Fitting an antibody to a sheet and loop on a peptidylprolyl isomerase

The target is a peptidylprolyl isomerase from Emiliania huxleyi, or possibly one domain of it, and the site poses a problem of mixed chemistry. On its strands, greasy valine, leucine and tyrosine side chains lie among lysines and arginines. Beside them runs a polar loop with a glycine between charged residues. A binder has to cover the nonpolar surface without stranding nearby charges or backbone groups that would otherwise bond to water.

Target sequence: TAPGFKYKFLREGGGEKPQPFQKVFVHYTGYLTDGTRFDTSYKPSYKADLKGAEEPFGFRLNKGKVISGWEGIVSGMTVGQRVVVYIPPEYAYGEQGAGSKIPPNSPLVFYMELVKL

Starting antibody Fv: VH: DVQLQESGPSLVKPSQTLSLTCSVTGDSGEVIRWSWIRKFPGNRLEYMGFVDVLEIIGYNPSLKSRISITRDTSKNQYYLDLNSVTTEDTATYYCANTENGYWGQGTLVTVSA VL: DIVLTQSPATLSVTPGNSVSLSCRASQSVSSYLHWYQQKSHESPRLLIKYASTLESGIPSRFSGSGSGTDFTLSINSVETEDFGMYFCQQDLKFPLTFGGGTKLEIK

Modelled complex:
Amino acid sequence: TAPGFKYKFLREGGGEKPQPFQKVFVHYTGYLTDGTRFDTSYKPSYKADLKGAEEPFGFRLNKGKVISGWEGIVSGMTVGQRVVVYIPPEYAYGEQGAGSKIPPNSPLVFYMELVKL
Amino acid sequence: DVQLQESGPSLVKPSQTLSLTCSVTGDSGEVIRWSWIRKFPGNRLEYMGFVDVLEIIGYNPSLKSRISITRDTSKNQYYLDLNSVTTEDTATYYCANTENGYWGQGTLVTVSA
Amino acid sequence: DIVLTQSPATLSVTPGNSVSLSCRASQSVSSYLHWYQQKSHESPRLLIKYASTLESGIPSRFSGSGSGTDFTLSINSVETEDFGMYFCQQDLKFPLTFGGGTKLEIK
């Protein structure tokens, strides 16, 4: 992984490794280093037909749909792995930050699980 | 199942350091944060702080430099040190993982001369 | 810090009747609001997470609703084992904060 990353696997998977450009599905919770949570996939959907359902977040690898720190970590996971990762700002939202929740130059901490491909 | 259990002294003198241990059993990769929370007389709860699996820490600003939370992974334990206590620190202290709703049984610590 | 204000402070109810407990946040917490029950000499027990999701093992007479700043915990047909303290808790912004609690007691 790139310099400045820290990570620890909490549970080893046994499943497939994703291929380049493959759609993957992850569960995650994202924190600032002070402990503030800015996002989670465990929050239930408010759509009427999904009431309370937790939906993993789906995205296609290598298409720029997520921060580059995610691209690096998720491409190296296998289905069923759980990881906690510290992502330096350069591989997250950089000097600009993101909206009101992620200030400029914020490192991020993610809990992630690769759920399925 | 994950179990958390607090241990430490029940009586601490003013100006000393309150030191508590949380022992964790049954964790199979579910717990990413270990937190300390206290409940004052009168039922007010205060989140004190956390340490996570990457050793990142976060402390409630209300406790400033008085608090230290550390862990020993070889013993499956994490620790609270609260310096310079006063009678206002009398409370029931819990170790917890709030993300999954796991709480220890709590330990009452009285600060008295 | 985000202040959570619970009302009423005490709620007296006859078993079999239904009640609603209020939690109001000083600023939006989106749906990052959770409900706990705490009986005398016991640890807090998580009932509802993310405003409305019932924890496994919690009776279906408990339900939660709301988002943003106004949240409600409802207990349909209160049973004698339901008496105790109820707290709301937010975990959107650090430090995590708790409401002052509502005591549910027998009328």

Numbering is sequential along each chain, not by an antibody scheme. Antibody residues are labelled VH or VL, and all others belong to the target. Every structure and change in binding here is computed, and none is measured.

At the start, VH CDR-H1 and CDR-H2 cover the strands around Val84, while VL CDR-L3 meets the loop from Asp34 to Arg37. Each round modifies the reference, the best design so far, and is compared with it.

Round 1. After VH p.Asp52Glu + p.Leu54Thr, predicted affinity for the target is sharply reduced. In the reference, VH Leu54 nestles among Lys6, Tyr7, Val84, Val85 and Tyr86, whereas VH Asp52 only grazes Val109. The variant cannot be placed reliably, so its contacts are unknown. Shortening a well-surrounded leucine to a polar threonine is the likelier cause, though the two substitutions cannot be separated.

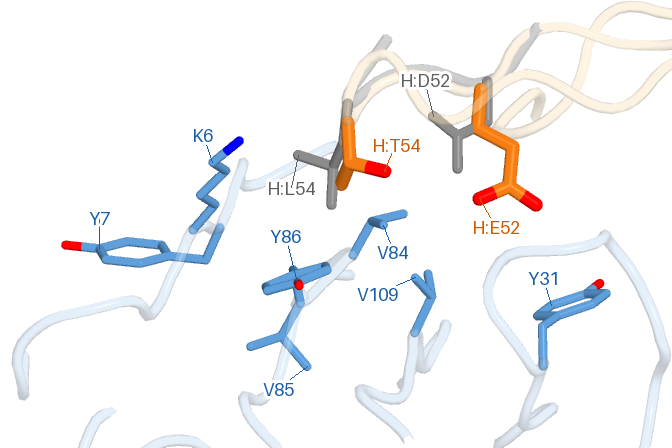
VH p.Asp52Glu + p.Leu54Thr near Lys6, Tyr7, Val84, Tyr86 and Val109, with old side chains gray, new ones orange and target residues blue. Throughout, dashed lines are the polar contacts of just the one model drawn; a bond that most other predictions lack is treated as absent in the text.

Round 2. When VH p.Arg33Thr + VL p.Thr53Tyr is introduced, predicted binding is greatly weakened. VH Arg33 normally lies against Tyr31 and hydrogen-bonds to the Gly35 backbone, while VL Thr53 skims Pro44 and Gly52. Again no trustworthy arrangement emerges. Threonine may be too short to stand in for arginine, or the new tyrosine may crowd the edge of the interface.

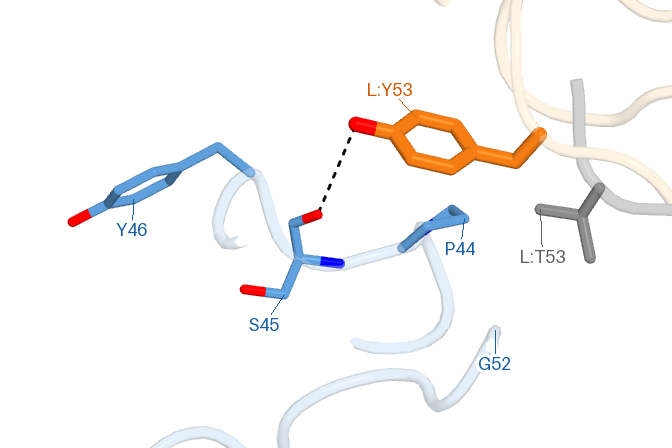
VL p.Thr53Tyr beside Pro44, Ser45, Tyr46 and Gly52.

Round 3. VL p.Lys49Arg + p.Phe94Leu versus the reference: the predicted advantage goes to the reference. Framework position VL 49 just brushes Glu54 with either side chain. VL Phe94, however, spreads across Asp34, Gly35 and Thr36 and hydrogen-bonds to Thr36 through its backbone, whereas leucine retains only the Gly35 contact. A broad ring probably covers this loop better than a branched chain does.

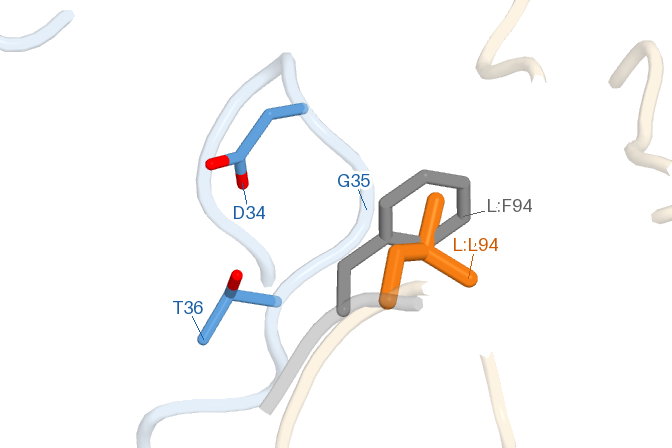
VL p.Phe94Leu against Asp34, Gly35 and Thr36.

Round 4. After VH p.Ile57Met, the antibody is expected to hold the target about as tightly as the reference does. Both side chains make only glancing contact with Thr33. Neighboring VH Ile56 gains a contact with Tyr86, without evident benefit. This CDR-H2 position seems too peripheral for one nonpolar chain to beat another, and isoleucine stays.

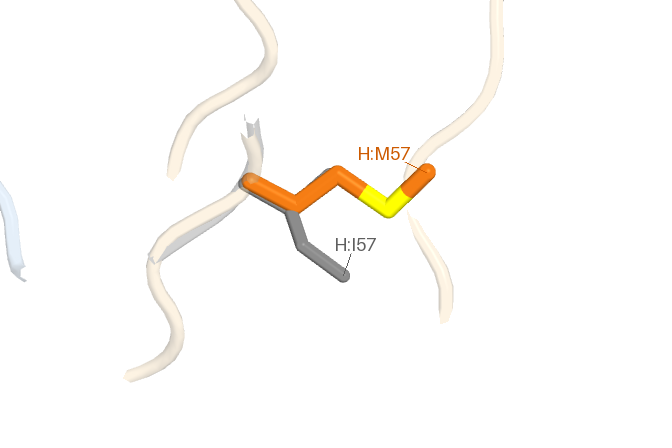
VH p.Ile57Met, with no target residue close enough to be drawn.

Round 5. Computed affinity after VH p.Arg33Lys + VL p.Thr53Ser is reduced. Lysine at VH 33 leans on Tyr111, giving up both Tyr31 and the bond to Gly35. Serine at VL 53 stays marginal, near Pro44 and Glu54, and VH Val53 picks up Lys8. Since lysine preserves the charge, the missing feature may be arginine's flat guanidinium group, although the serine could share the blame.

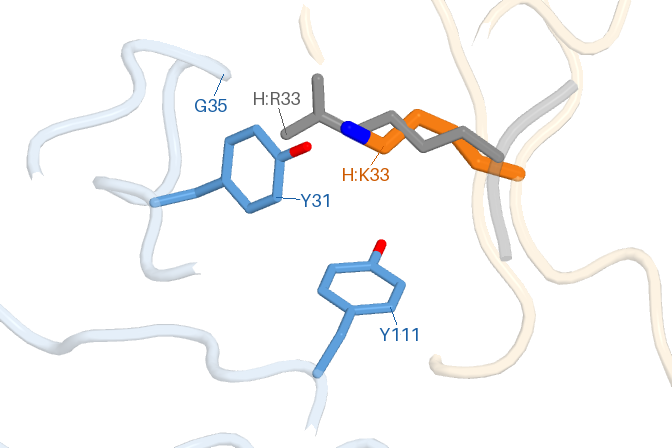
VH p.Arg33Lys with Tyr31, Gly35 and Tyr111.

Round 6. With VH p.Arg33His introduced alone, modelled binding is essentially unchanged. Histidine keeps the contact with Tyr31 but makes no bond to Gly35, and VH Ile56 gains Tyr86. That bond therefore looks dispensable. Arginine and histidine both end in a planar group, which suggests that a flat face against the tyrosine is what counts. The reference keeps arginine.

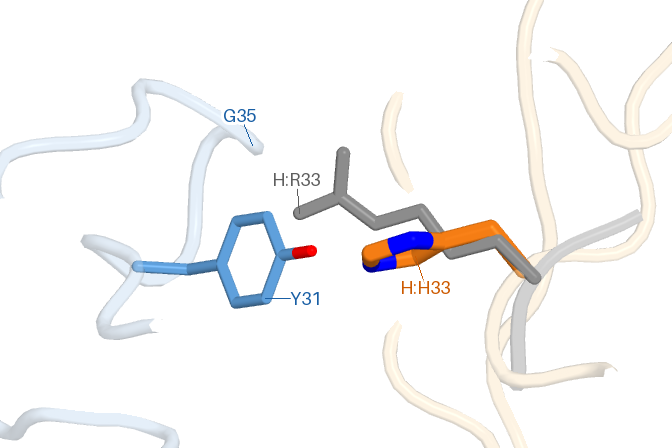
VH p.Arg33His next to Tyr31 and Gly35.

Round 7. Comparing VH p.Gly29Lys + p.Gly58Ala with the reference, the prediction favors the variant. VH 29 gives up a backbone hydrogen bond to Arg82, and its new lysine merely grazes Leu10, but adjacent VH Glu30 now forms a salt bridge with Arg82. The methyl group of VH Ala58 settles against Asp34, which glycine hardly reached. VH Ile56 gains Tyr86, while VH Phe50 loses Asp34 and VH Val53 loses Leu10. Replacing flexible glycines may steady both CDRs, but neither substitution can be credited alone. Both enter the reference.

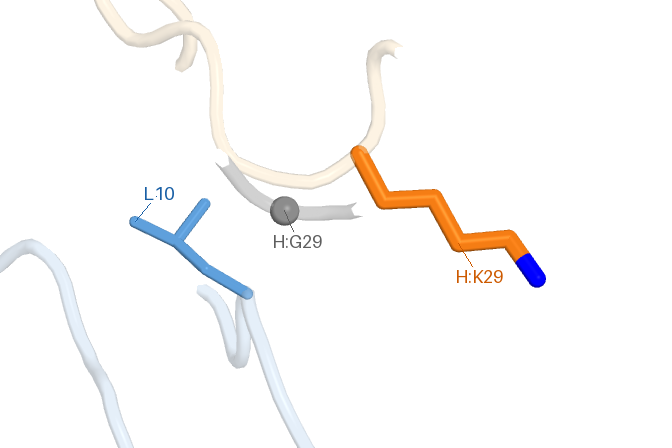
VH p.Gly29Lys near Leu10.

Round 8. After VH p.Val53Tyr + p.Glu99Gln, the predicted grip is far looser than that of the reference. Tyrosine keeps valine's contacts with Lys8 and Val84 and adds Leu10, and glutamine in CDR-H3 hydrogen-bonds to Tyr31, which glutamate scarcely touched. Yet VH Glu30 loses its packing against Arg82, VH Ile32 leaves Val84, and VH Ile56 leaves Thr33. The large ring may be propping its neighbors off the target.

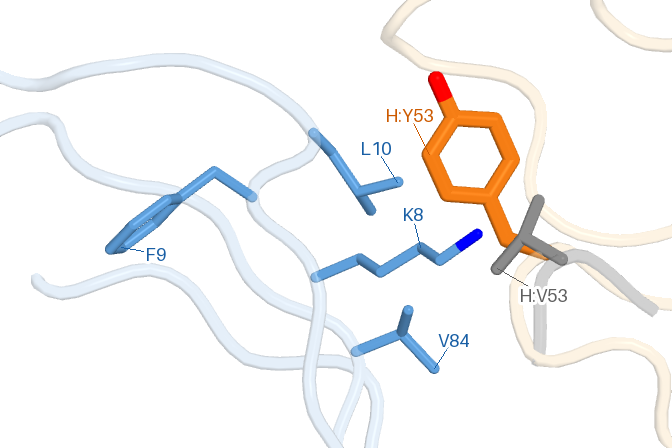
VH p.Val53Tyr among Lys8, Phe9, Leu10 and Val84.

Round 9. Affinity after VH p.Val53Phe + p.Glu99Phe is predicted to fall steeply. VH Phe53 meets the same Lys8 and Val84 as valine, and VH Phe99 reaches Tyr31 and Tyr111. Around them, VH Ile32 trades Tyr111 for Leu10, VH Leu54 loses Tyr7, and VH Glu30 no longer rests on Arg82. Both aromatics at VH 53 thus coincide with disturbed packing, which hints at limited room, though each comes with a change at VH 99.

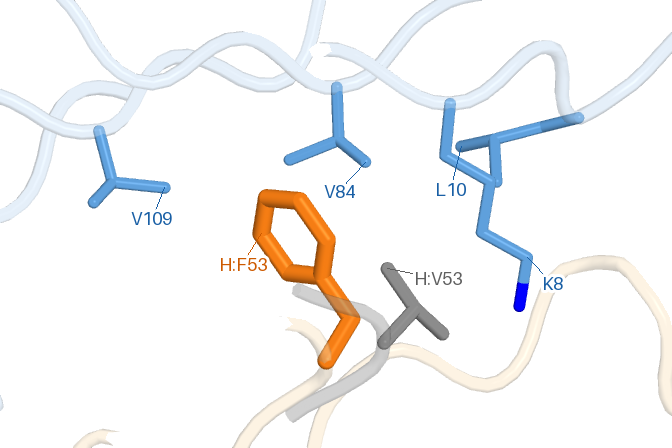
VH p.Val53Phe with Lys8, Leu10, Val84 and Val109.

Round 10. Introducing VL p.Tyr32Trp + p.Leu92Tyr leaves predicted binding much as it was. Tryptophan in CDR-L1 extends tyrosine's footprint on Arg37 and Thr40 to Phe38 and Asp39. VL 92 surrenders its backbone-to-backbone bond with Arg37, instead touching and hydrogen-bonding to Lys101, and VH Ile32 gains Leu10. Gains and losses may cancel, and neither substitution is kept.

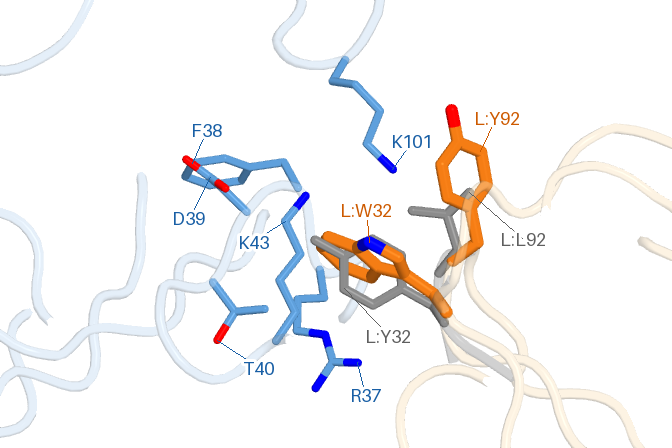
VL p.Tyr32Trp + p.Leu92Tyr around Arg37, Phe38, Asp39, Thr40 and Lys101.

Round 11. VH p.Phe50Asn + p.Glu99Phe versus the reference: the computed advantage lies with the reference. VH Phe50 covers Gly35, whereas asparagine finds no lasting contact. VH Phe99 only skims Thr29, Tyr31 and Arg37, and VL Tyr50 slips off Thr40 and Tyr42. Glycine leaves the loop's backbone open to a flat ring, and removing that ring plausibly costs more than VH Phe99 returns.

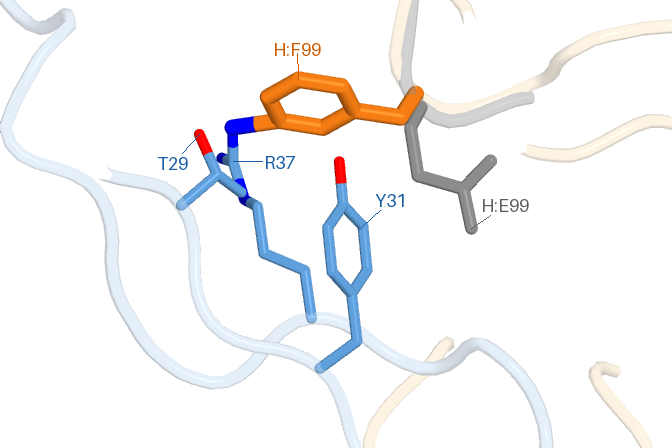
VH p.Glu99Phe near Thr29, Tyr31 and Arg37, with the old antibody laid onto the new pose.

Round 12. After VL p.Leu96Tyr, the antibody is predicted to hold on more tightly than the reference. Leucine at this CDR-L3 position has no consistent contact, but tyrosine lies against Gly35 and hydrogen-bonds to its backbone. VH Phe50 regains Asp34, and VL Asp91 adds a backbone bond to Arg37. Meanwhile VL Tyr50 lets go of Arg37, and VH Ile32 moves from Tyr111 to Leu10. The gain belongs to this one substitution, probably because the ring fills a gap beside the loop. It is carried forward.

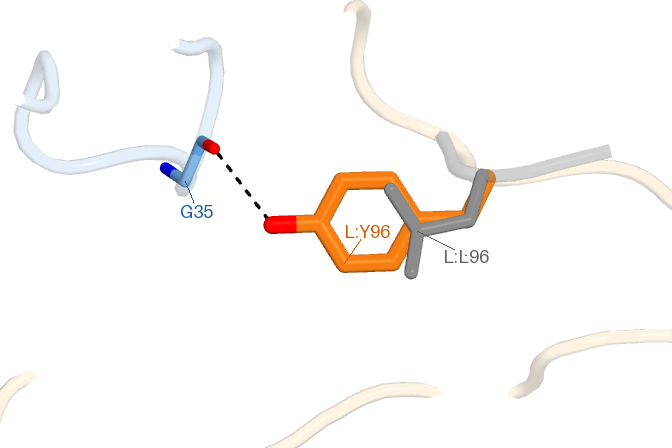
VL p.Leu96Tyr beside Gly35.

Round 13. Following VH p.Leu54Gly + p.Glu99Tyr, expected affinity is greatly reduced. Glycine removes the side chain seated among Lys6, Tyr7 and Val84 to Tyr86, while tyrosine replaces a glutamate that only brushes Arg37. No dependable complex is obtained. The echo of round 1 points to VH Leu54 as an anchor, though neither round changes it alone.

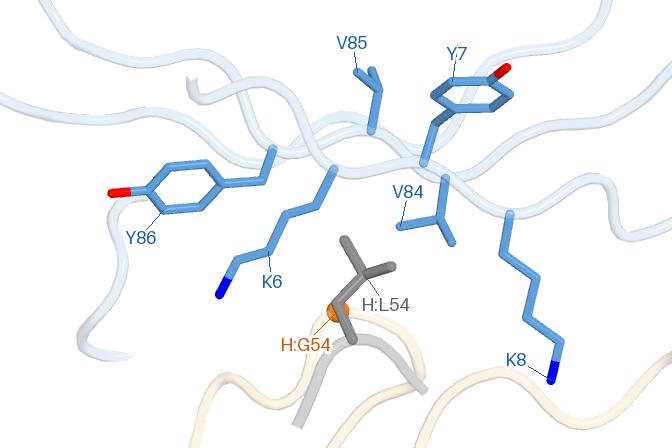
VH p.Leu54Gly with Lys6, Tyr7, Lys8, Val84, Val85 and Tyr86.

Round 14. When VH p.Val31Phe + VL p.Tyr96Phe is introduced, modelled binding improves. VL Phe96 still covers Gly35 without the hydrogen bond, suggesting that the ring matters more than the hydroxyl. VH Phe31 lightly touches Leu10, where valine had no stable contact. VH Glu30 and VH Ile32 leave Leu10, the latter returning to Tyr111, and framework VH Arg71 no longer sits close to the like-charged Lys8. Better packing or less repulsion could explain the gain, which cannot be assigned to either substitution. Both join the reference.

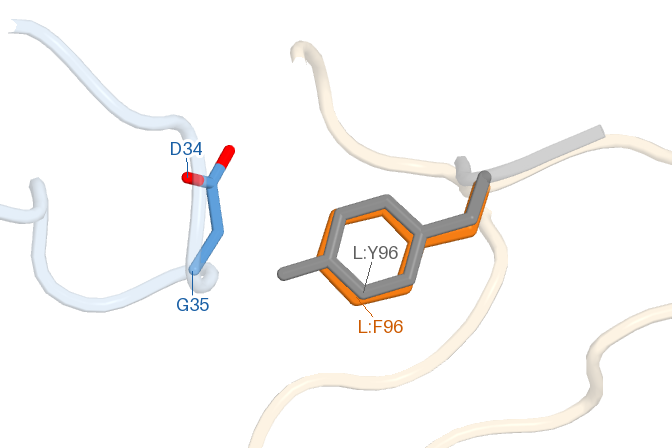
VL p.Tyr96Phe beside Asp34 and Gly35.

Round 15. VH p.Glu99Ala + VL p.Leu92Gln against the reference is a predicted tie. Neither glutamate nor alanine at VH 99 engages the target steadily. VL Gln92 preserves the backbone-to-backbone bond with Arg37 and adds a side-chain bond to the same backbone, while VH Glu30 regains Leu10. An exposed hydrogen bond often just replaces one to water, which may be why nothing is gained. The reference stands.

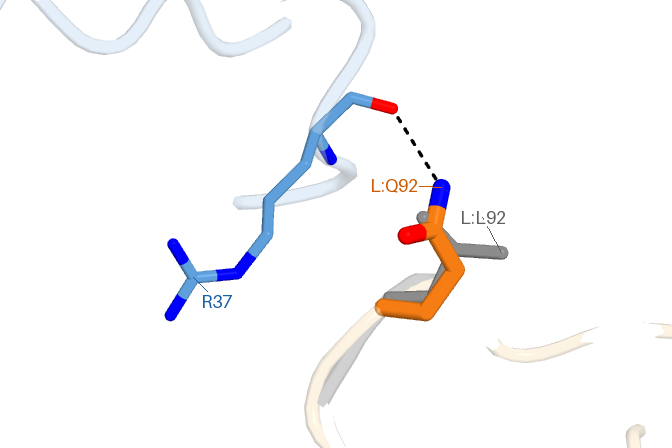
VL p.Leu92Gln next to Arg37.

Round 16. After VH p.Arg33Ile, the computed hold on the target is looser than the reference's. Arginine rests on Tyr31, whereas isoleucine only grazes Tyr31 and Arg37. VH Phe50 loses Asp34, VH Leu54 loses Lys8, and VL Asp91 loses its backbone bond to Arg37. New contacts from VH Glu30 to Arg82, VH Glu99 to Arg37 (a salt bridge) and VL Ser30 to Lys43 do not compensate. Alongside the threonine, lysine and histidine variants, this supports a preference for a planar group at VH 33.

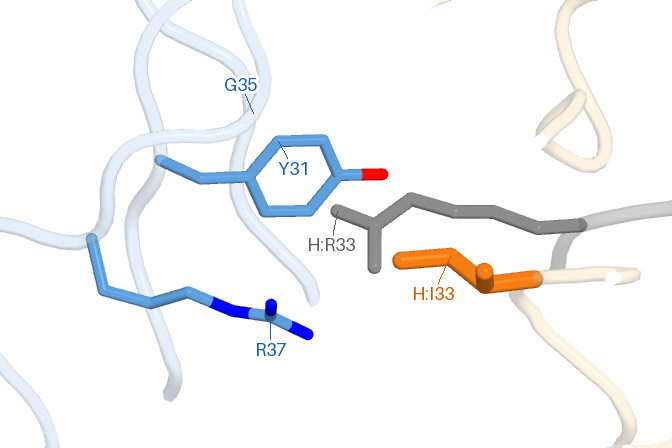
VH p.Arg33Ile with Tyr31, Gly35 and Arg37.

Round 17. Predicted affinity after VH p.Phe50Leu + VL p.Asp91Glu is severely reduced. Leucine fails to keep phenylalanine's contacts with Asp34 and Gly35. The longer VL Glu91 lies along Arg37 and retains the salt bridge, but loses the backbone bond. Elsewhere VH Glu30 gains Arg82, VH Ile32 gains Tyr31, and VH Arg33 bonds to Gly35 again. As in round 11, uncovering the loop may be costly, and the extra methylene in the acid may also disturb the fit.

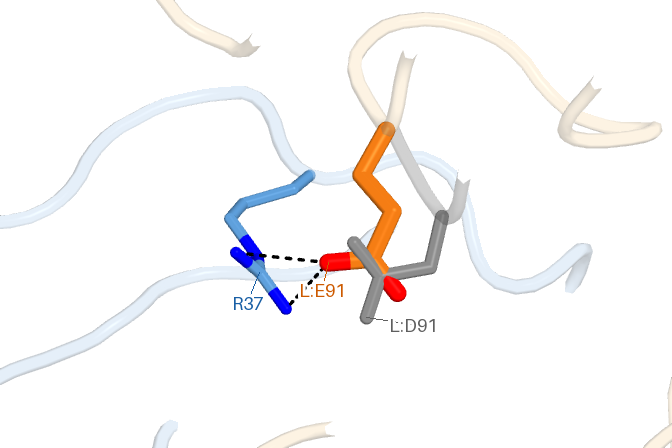
VL p.Asp91Glu facing Arg37.

The best design overall is the round 14 reference, which differs from the start by VH p.Gly29Lys + p.Val31Phe + p.Gly58Ala and VL p.Leu96Phe. It is predicted to bind far better than the starting antibody, with a confidently modelled interface.

Final sequence: VH: DVQLQESGPSLVKPSQTLSLTCSVTGDSKEFIRWSWIRKFPGNRLEYMGFVDVLEIIAYNPSLKSRISITRDTSKNQYYLDLNSVTTEDTATYYCANTENGYWGQGTLVTVSA VL: DIVLTQSPATLSVTPGNSVSLSCRASQSVSSYLHWYQQKSHESPRLLIKYASTLESGIPSRFSGSGSGTDFTLSINSVETEDFGMYFCQQDLKFPFTFGGGTKLEIK

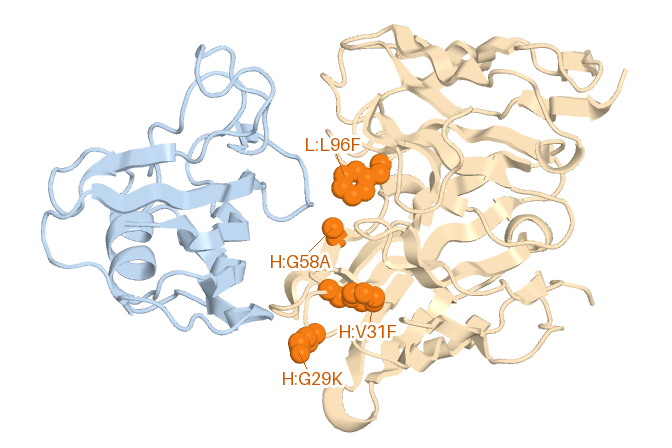
The whole final complex, with the target pale blue, the antibody pale orange and side chains that differ from the start as orange spheres.

So what does this target want? On the strands, the predictions favor aliphatic side chains: VH Leu54 among Lys6 to Lys8 and Val84 to Tyr86, compact VH Val53 against Lys8 and Val84, and VH Ile32 against Val84 and Tyr111. Facing Tyr31, they favor a planar group at VH 33, either arginine or histidine. Over the loop from Asp34 to Thr36, they favor aromatic rings at VH 50, VL 94 and VL 96, with the clearest evidence at VL 96. In the final model, VH Ala58 also touches Asp34, VH Glu30 pairs with Arg11 and Arg82, and Arg37 is held by the short acid VL Asp91, the backbone of VL 92 and the ring of VL Tyr32.

The predictions argue against shrinking VH Leu54, putting a ring at VH 53, or removing the rings over the loop, although this evidence comes from paired substitutions. They offer no reason to enlarge VH 99 or to pursue extra hydrogen bonds that come without a closer fit.